Mutations in an antibody Fv against the sporulation protein YlmC

The starting design is an antibody Fv that sits over a hydrophobic loop and the neighbouring strands of its target, the PRC-barrel sporulation protein YlmC from Actinophytocola. Binding has not been measured; all structures and outcomes here are computed predictions.

Target: MMKTDDEDMCGLAVHDSHGEKIGTVREVWADERTGAPEWIWVDTGFLGMHHSFVPLRSAEVTAGYVAVAIPKQVVDDAPRVHPVGDTMEAVEQDVLRAYYRMEMSR

Starting design, numbered sequentially along each chain: VH: EVQLQQSGAEVVRSGASVKLSCTASGFTITGFYIHWVKQRPEKGLEWIGWIEPGEGEFYVPKFQGKATMTADTSSNTAYLQLSSLTSEDTAVYYCNAVSADISKPRDYWGQGTLVTVSA VL: DIVMTQSQKFMSTSVGDRVSITCKASQNIYKYLAWYQQKPGQSPKLMIYSASNRYTGVPDRFTGSGSGTDFTLTISNMQSEDLADYFCQQYRNDPLTFGAGTKLELK

Target F46, L47 and M49 lie against heavy-chain V98, with heavy-chain Y33, H35 and P105 and light-chain L46, Y49, Y55 and Y91 around them. Heavy-chain S99 and I102, in CDR-H3, form backbone hydrogen bonds with target F46 and T44, respectively. Salt bridges join heavy-chain E52 to target R80, heavy-chain D101 to target K72, and light-chain R92 to target E27.

It would seem that heavy-chain I102T with S103Y leaves predicted affinity far lower. I102 rests on target G23, T44 and G45, while S103 only grazes target K72. The mutant cannot be placed reliably, so lost hydrophobic contact and added bulk are only possible causes.

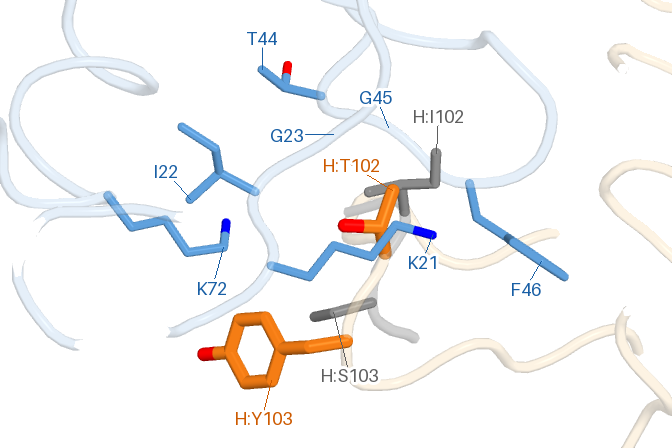
Heavy-chain I102T and S103Y near target G23, T44, G45 and K72, with old side chains gray, new ones orange and target residues blue. Only one of the repeated predictions is pictured each time, with dashes for its possible hydrogen bonds; some don't hold up in repeat predictions, and the text doesn't count them.

Heavy-chain Y33H with A100R and D101N is likely a setback. H33 keeps the contacts with target M49, and R100 hydrogen-bonds to target H50 but brings its positive charge near target R80. N101 gives up the salt bridge to target K72, and both CDR-H3 backbone hydrogen bonds disappear, losses that may outweigh the gains.

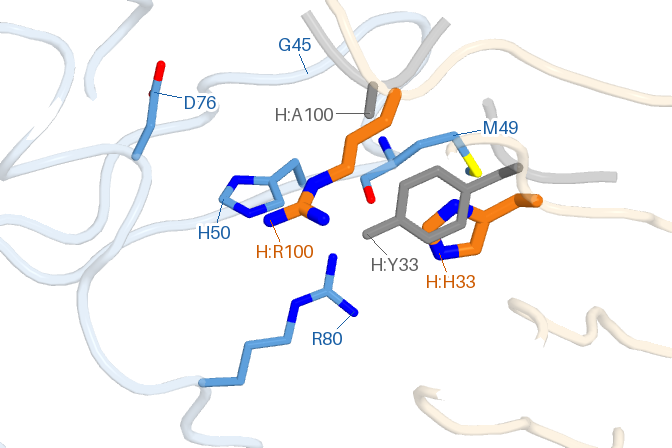
Heavy-chain A100R and Y33H beside target M49, H50 and R80.

For the mutant with heavy-chain V98I and light-chain Y32M, modelled binding improves. I98 meets the same target F46, L47 and M49 with an extra carbon, plausibly filling the space better. M32 trades a hydrogen bond to target D43 for packing against target R26, and heavy-chain Y33 and A100 now engage target H50. Neither mutation can be credited alone, and both enter the best design so far.

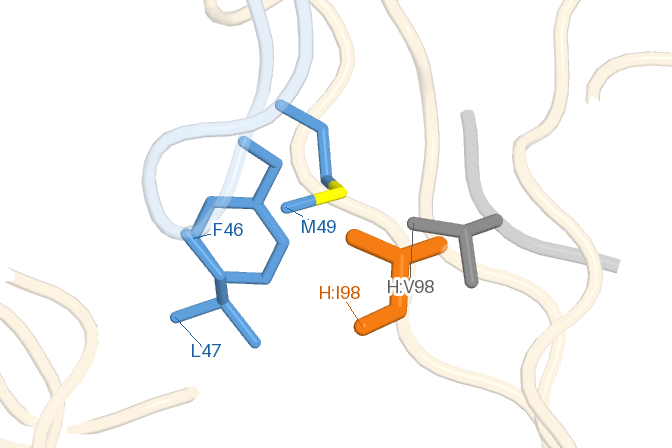
Heavy-chain V98I among target F46, L47 and M49.

Predicted affinity following heavy-chain D101E with light-chain Y49F and R92F turns out much lower. The mutations lengthen the acid paired with target K72, remove a hydroxyl from a ring touching target F46 and L47, and erase the charge paired with target E27. With no dependable pose, the cause stays open.

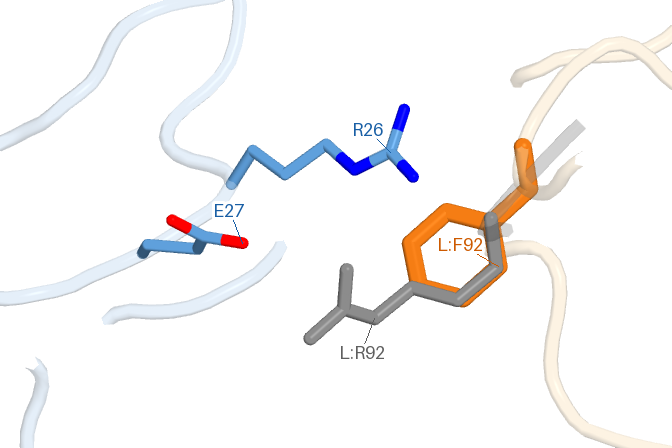
Light-chain R92F beside target R26 and E27.

Heavy-chain S99P with light-chain Y55F and R92T would seem to leave computed affinity far lower. S99 bonds to the backbone of target F46, and Y55 lies against that residue. Proline restricts the backbone and lacks an amide hydrogen, while threonine cannot keep the salt bridge to target E27. Either could matter, but the mutant's placement is too uncertain to tell.

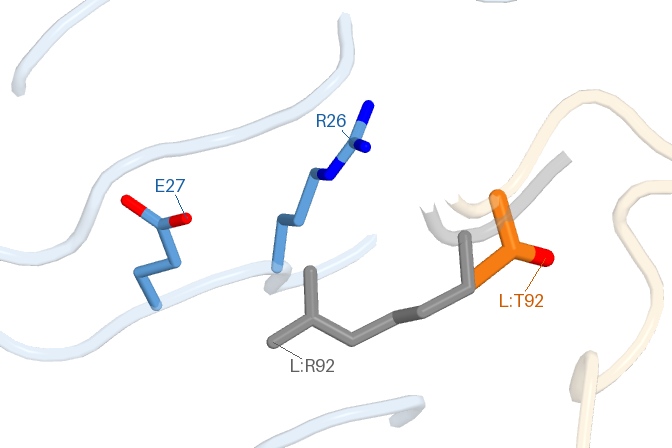
Light-chain R92T beside target R26 and E27.

Heavy-chain D101H with light-chain L96E is likely a major setback. H101 loses the salt bridge to target K72, and the backbone bond between heavy-chain S99 and target F46 goes too. E96 puts a charge at the fringe of target L47 and M49, a nonpolar setting that probably suits leucine better.

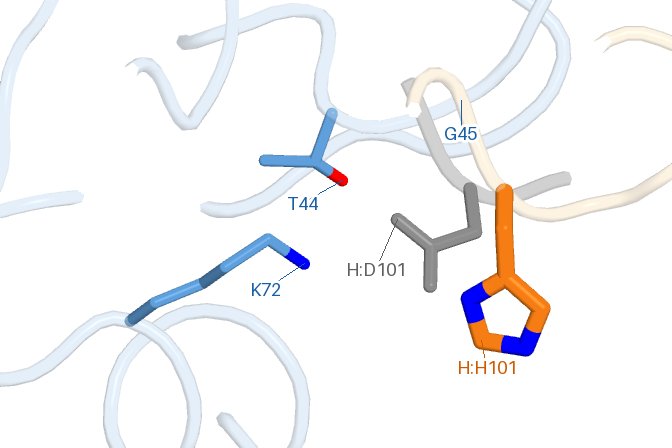
Heavy-chain D101H near target T44, G45 and K72.

With heavy-chain A100L and light-chain Y55S, binding is expected to deteriorate sharply. A100 tucks against target H50, and Y55 covers part of target F46. Leucine may crowd the first site and serine leave the second bare, though no trustworthy complex emerges to show it.

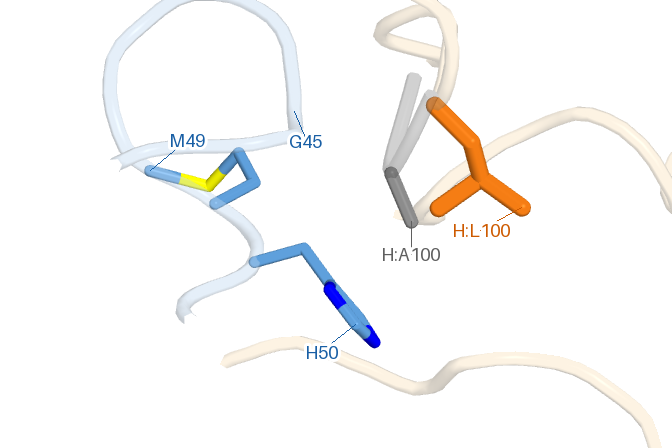
Heavy-chain A100L near target G45, M49 and H50.

Modelled affinity following heavy-chain Y33M and D107Y turns out far lower. M33 still touches target M49 but loses the packing on target H50 and the hydrogen bonds to target H50 and R80. Y107 makes fuller contact with target F46 than the aspartate does, apparently without compensating.

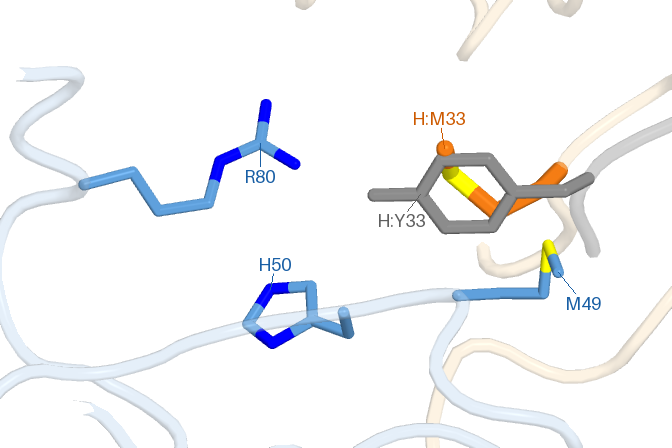
Heavy-chain Y33M beside target M49, H50 and R80.

It would seem that heavy-chain A100E and P105F with light-chain L96M leave predicted affinity much lower. A100 and P105 are compact residues against target H50 and F46, respectively, and L96 only brushes target M49. Larger side chains may not fit together here, but the mutant has no reliable pose to confirm that.

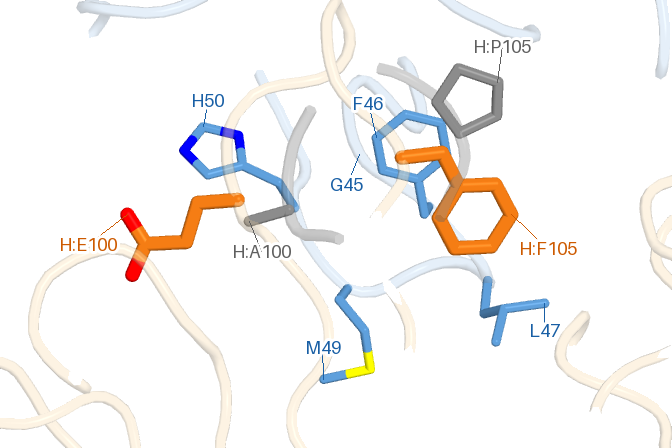
Heavy-chain A100E and P105F near target F46, M49 and H50.

Heavy-chain R106E with light-chain K31N is likely an improvement. Whereas K31 has no steady partner, the shorter, neutral N31 rests on target G11 and hydrogen-bonds to its backbone. Heavy-chain position 106 scarcely reaches target F46 in either form, so the new bond is the visible explanation, although the charge reversal may contribute. Both mutations are carried forward.

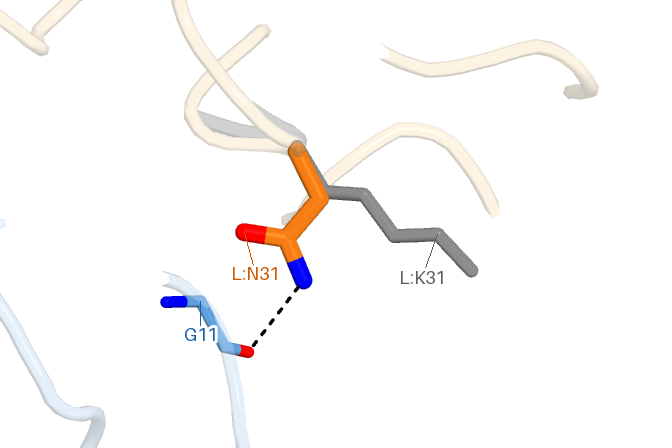
Light-chain K31N beside target G11.

For the mutant with heavy-chain I98Y and light-chain Y30R, computed binding deteriorates greatly. Tyrosine may be too large for the place I98 occupies among target F46, L47 and M49, and arginine removes a ring lying on target E7 and C10. The new contacts cannot be established.

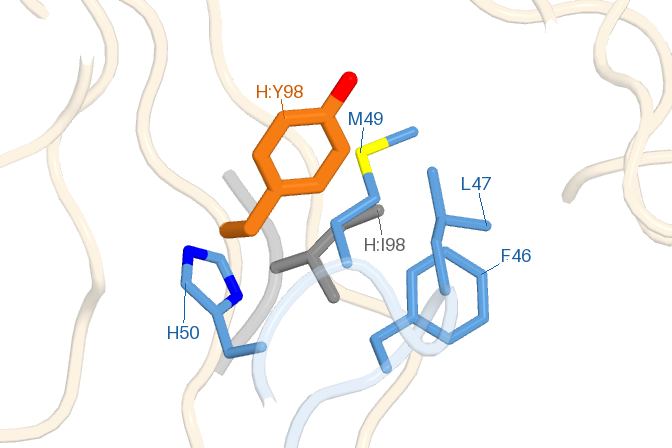
Heavy-chain I98Y among target F46, L47, M49 and H50.

Predicted affinity following heavy-chain I102A and P105E turns out about unchanged. A102 loses contact with target I22 and G23 but keeps the backbone bond to target T44. E105 stays against target F46 and adds a salt bridge to target K21, so loss and gain may cancel. The pair is not kept.

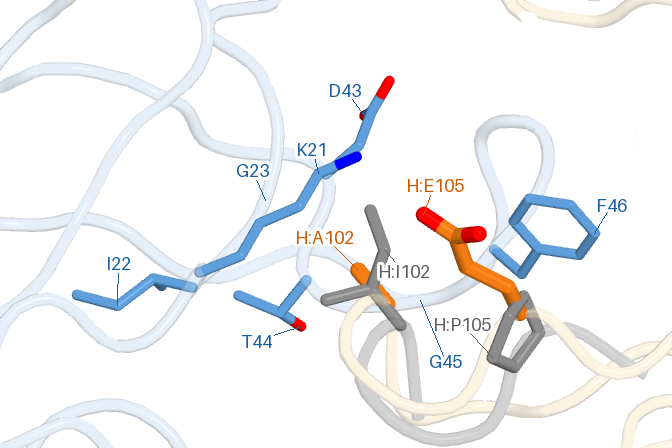
Heavy-chain I102A and P105E near target K21, I22, G23, T44 and F46.

Heavy-chain I98V with light-chain N31K and M32Y, all reversions, would seem to leave modelled affinity lower. V98 touches the same target residues with less bulk, and K31 loses the bond to target G11. Y32 regains its bond to target D43, while light-chain Y91 loses one to target R26. Heavy-chain R106E, the only mutation left, thus appears insufficient to match the best design so far.

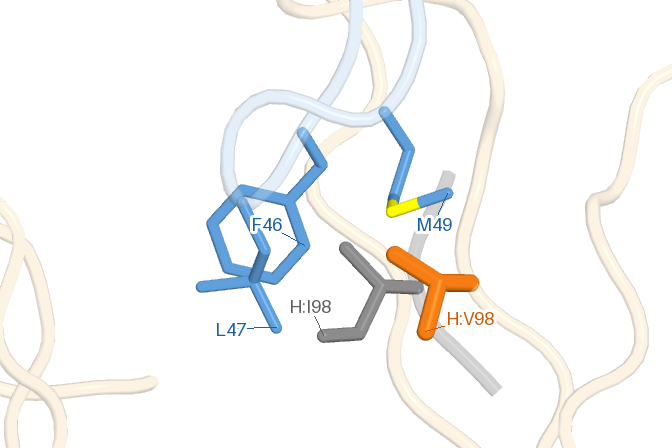
Heavy-chain I98V among target F46, L47 and M49.

Combining heavy-chain H35Q and P105E with light-chain M32F is likely an improvement. Where M32 meets only target R26, F32 spreads across target G11, T24 and R26, suggesting that a flat ring suits this strand surface. Q35 largely withdraws from target M49, and E105 stays on target F46, here without a salt bridge to target K21. Their separate effects are unknown, and all three join the best design so far.

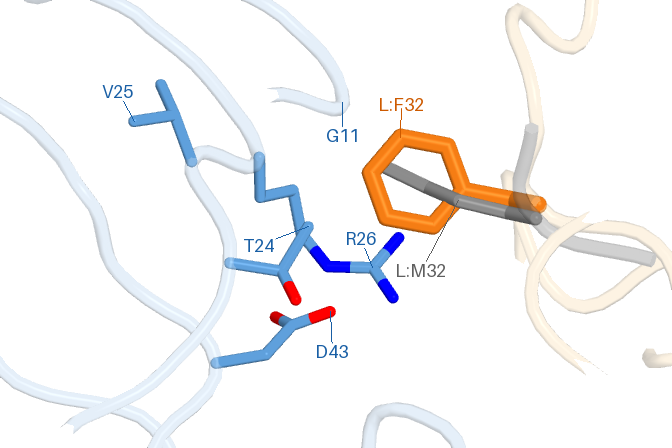
Light-chain M32F near target G11, T24, R26 and D43.

With light-chain Y30F and R92E, binding is predicted to deteriorate severely. F30 preserves the packing on target E7 and C10. E92 keeps its backbone bond to target R26 and removes a like-charge pairing there, but it forfeits the salt bridge to target E27, which seems the likelier cause.

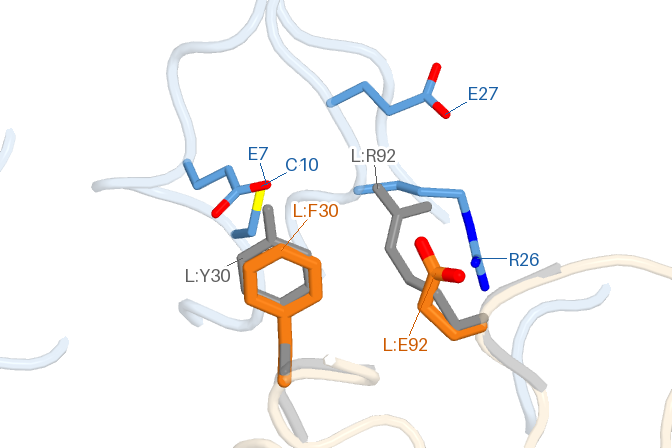
Light-chain Y30F and R92E beside target E7, C10, R26 and E27.

Computed affinity following heavy-chain Y33K with light-chain R92Q and N93R turns out far lower. K33 keeps target M49 but loses target H50. R93 takes over the salt bridge to target E27, at the price of approaching the positive target K3. Heavy-chain S99 also loses its backbone bond to target F46, suggesting a wider disturbance.

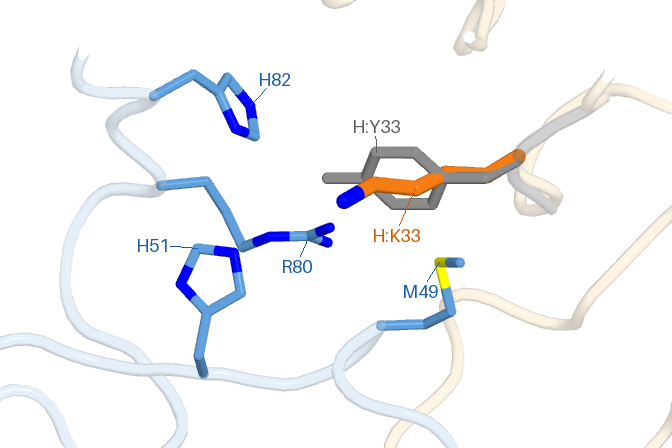
Heavy-chain Y33K near target M49, H51, R80 and H82, with the old binder laid onto the new pose.

The best design overall carries heavy-chain H35Q, V98I, P105E and R106E with light-chain K31N and Y32F. It is predicted to bind far better than the starting design, and its interface is modelled with confidence.

Final design: VH: EVQLQQSGAEVVRSGASVKLSCTASGFTITGFYIQWVKQRPEKGLEWIGWIEPGEGEFYVPKFQGKATMTADTSSNTAYLQLSSLTSEDTAVYYCNAISADISKEEDYWGQGTLVTVSA VL: DIVMTQSQKFMSTSVGDRVSITCKASQNIYNFLAWYQQKPGQSPKLMIYSASNRYTGVPDRFTGSGSGTDFTLTISNMQSEDLADYFCQQYRNDPLTFGAGTKLELK

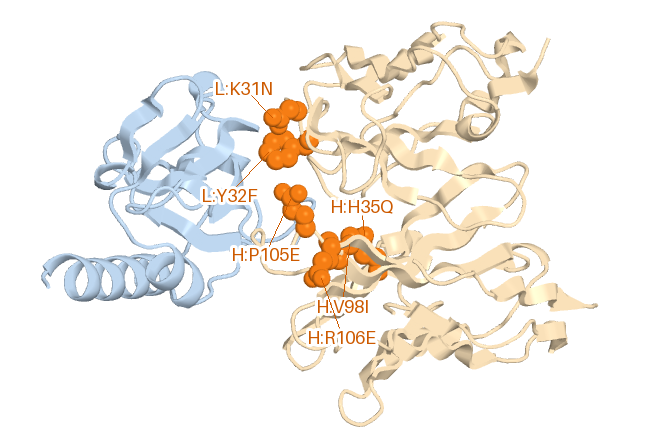
The final complex, with the target pale blue, the binder pale orange and side chains that differ from the start as orange spheres.

The predictions favor a binder that encloses target F46, L47 and M49, with isoleucine at heavy-chain 98 and tyrosines at light-chain 49 and 55, while heavy-chain S99 and I102 hold the target loop through backbone bonds. Beside target H50, they favor tyrosine at heavy-chain 33 and a small residue at heavy-chain 100. On the target strands, they favor asparagine at light-chain 31, bonding to target G11, and phenylalanine at light-chain 32.

Around this core, they favor acidic heavy-chain residues facing target K72 and R80, and light-chain R92 facing target E27. Every mutant replacing heavy-chain Y33, A100 or D101 or light-chain R92 fares worse, though always alongside other mutations. With that caveat, the changes to avoid are those that break the salt bridges, put a ring at heavy-chain 98 or bulk at heavy-chain 100, or disturb the CDR-H3 backbone bonds.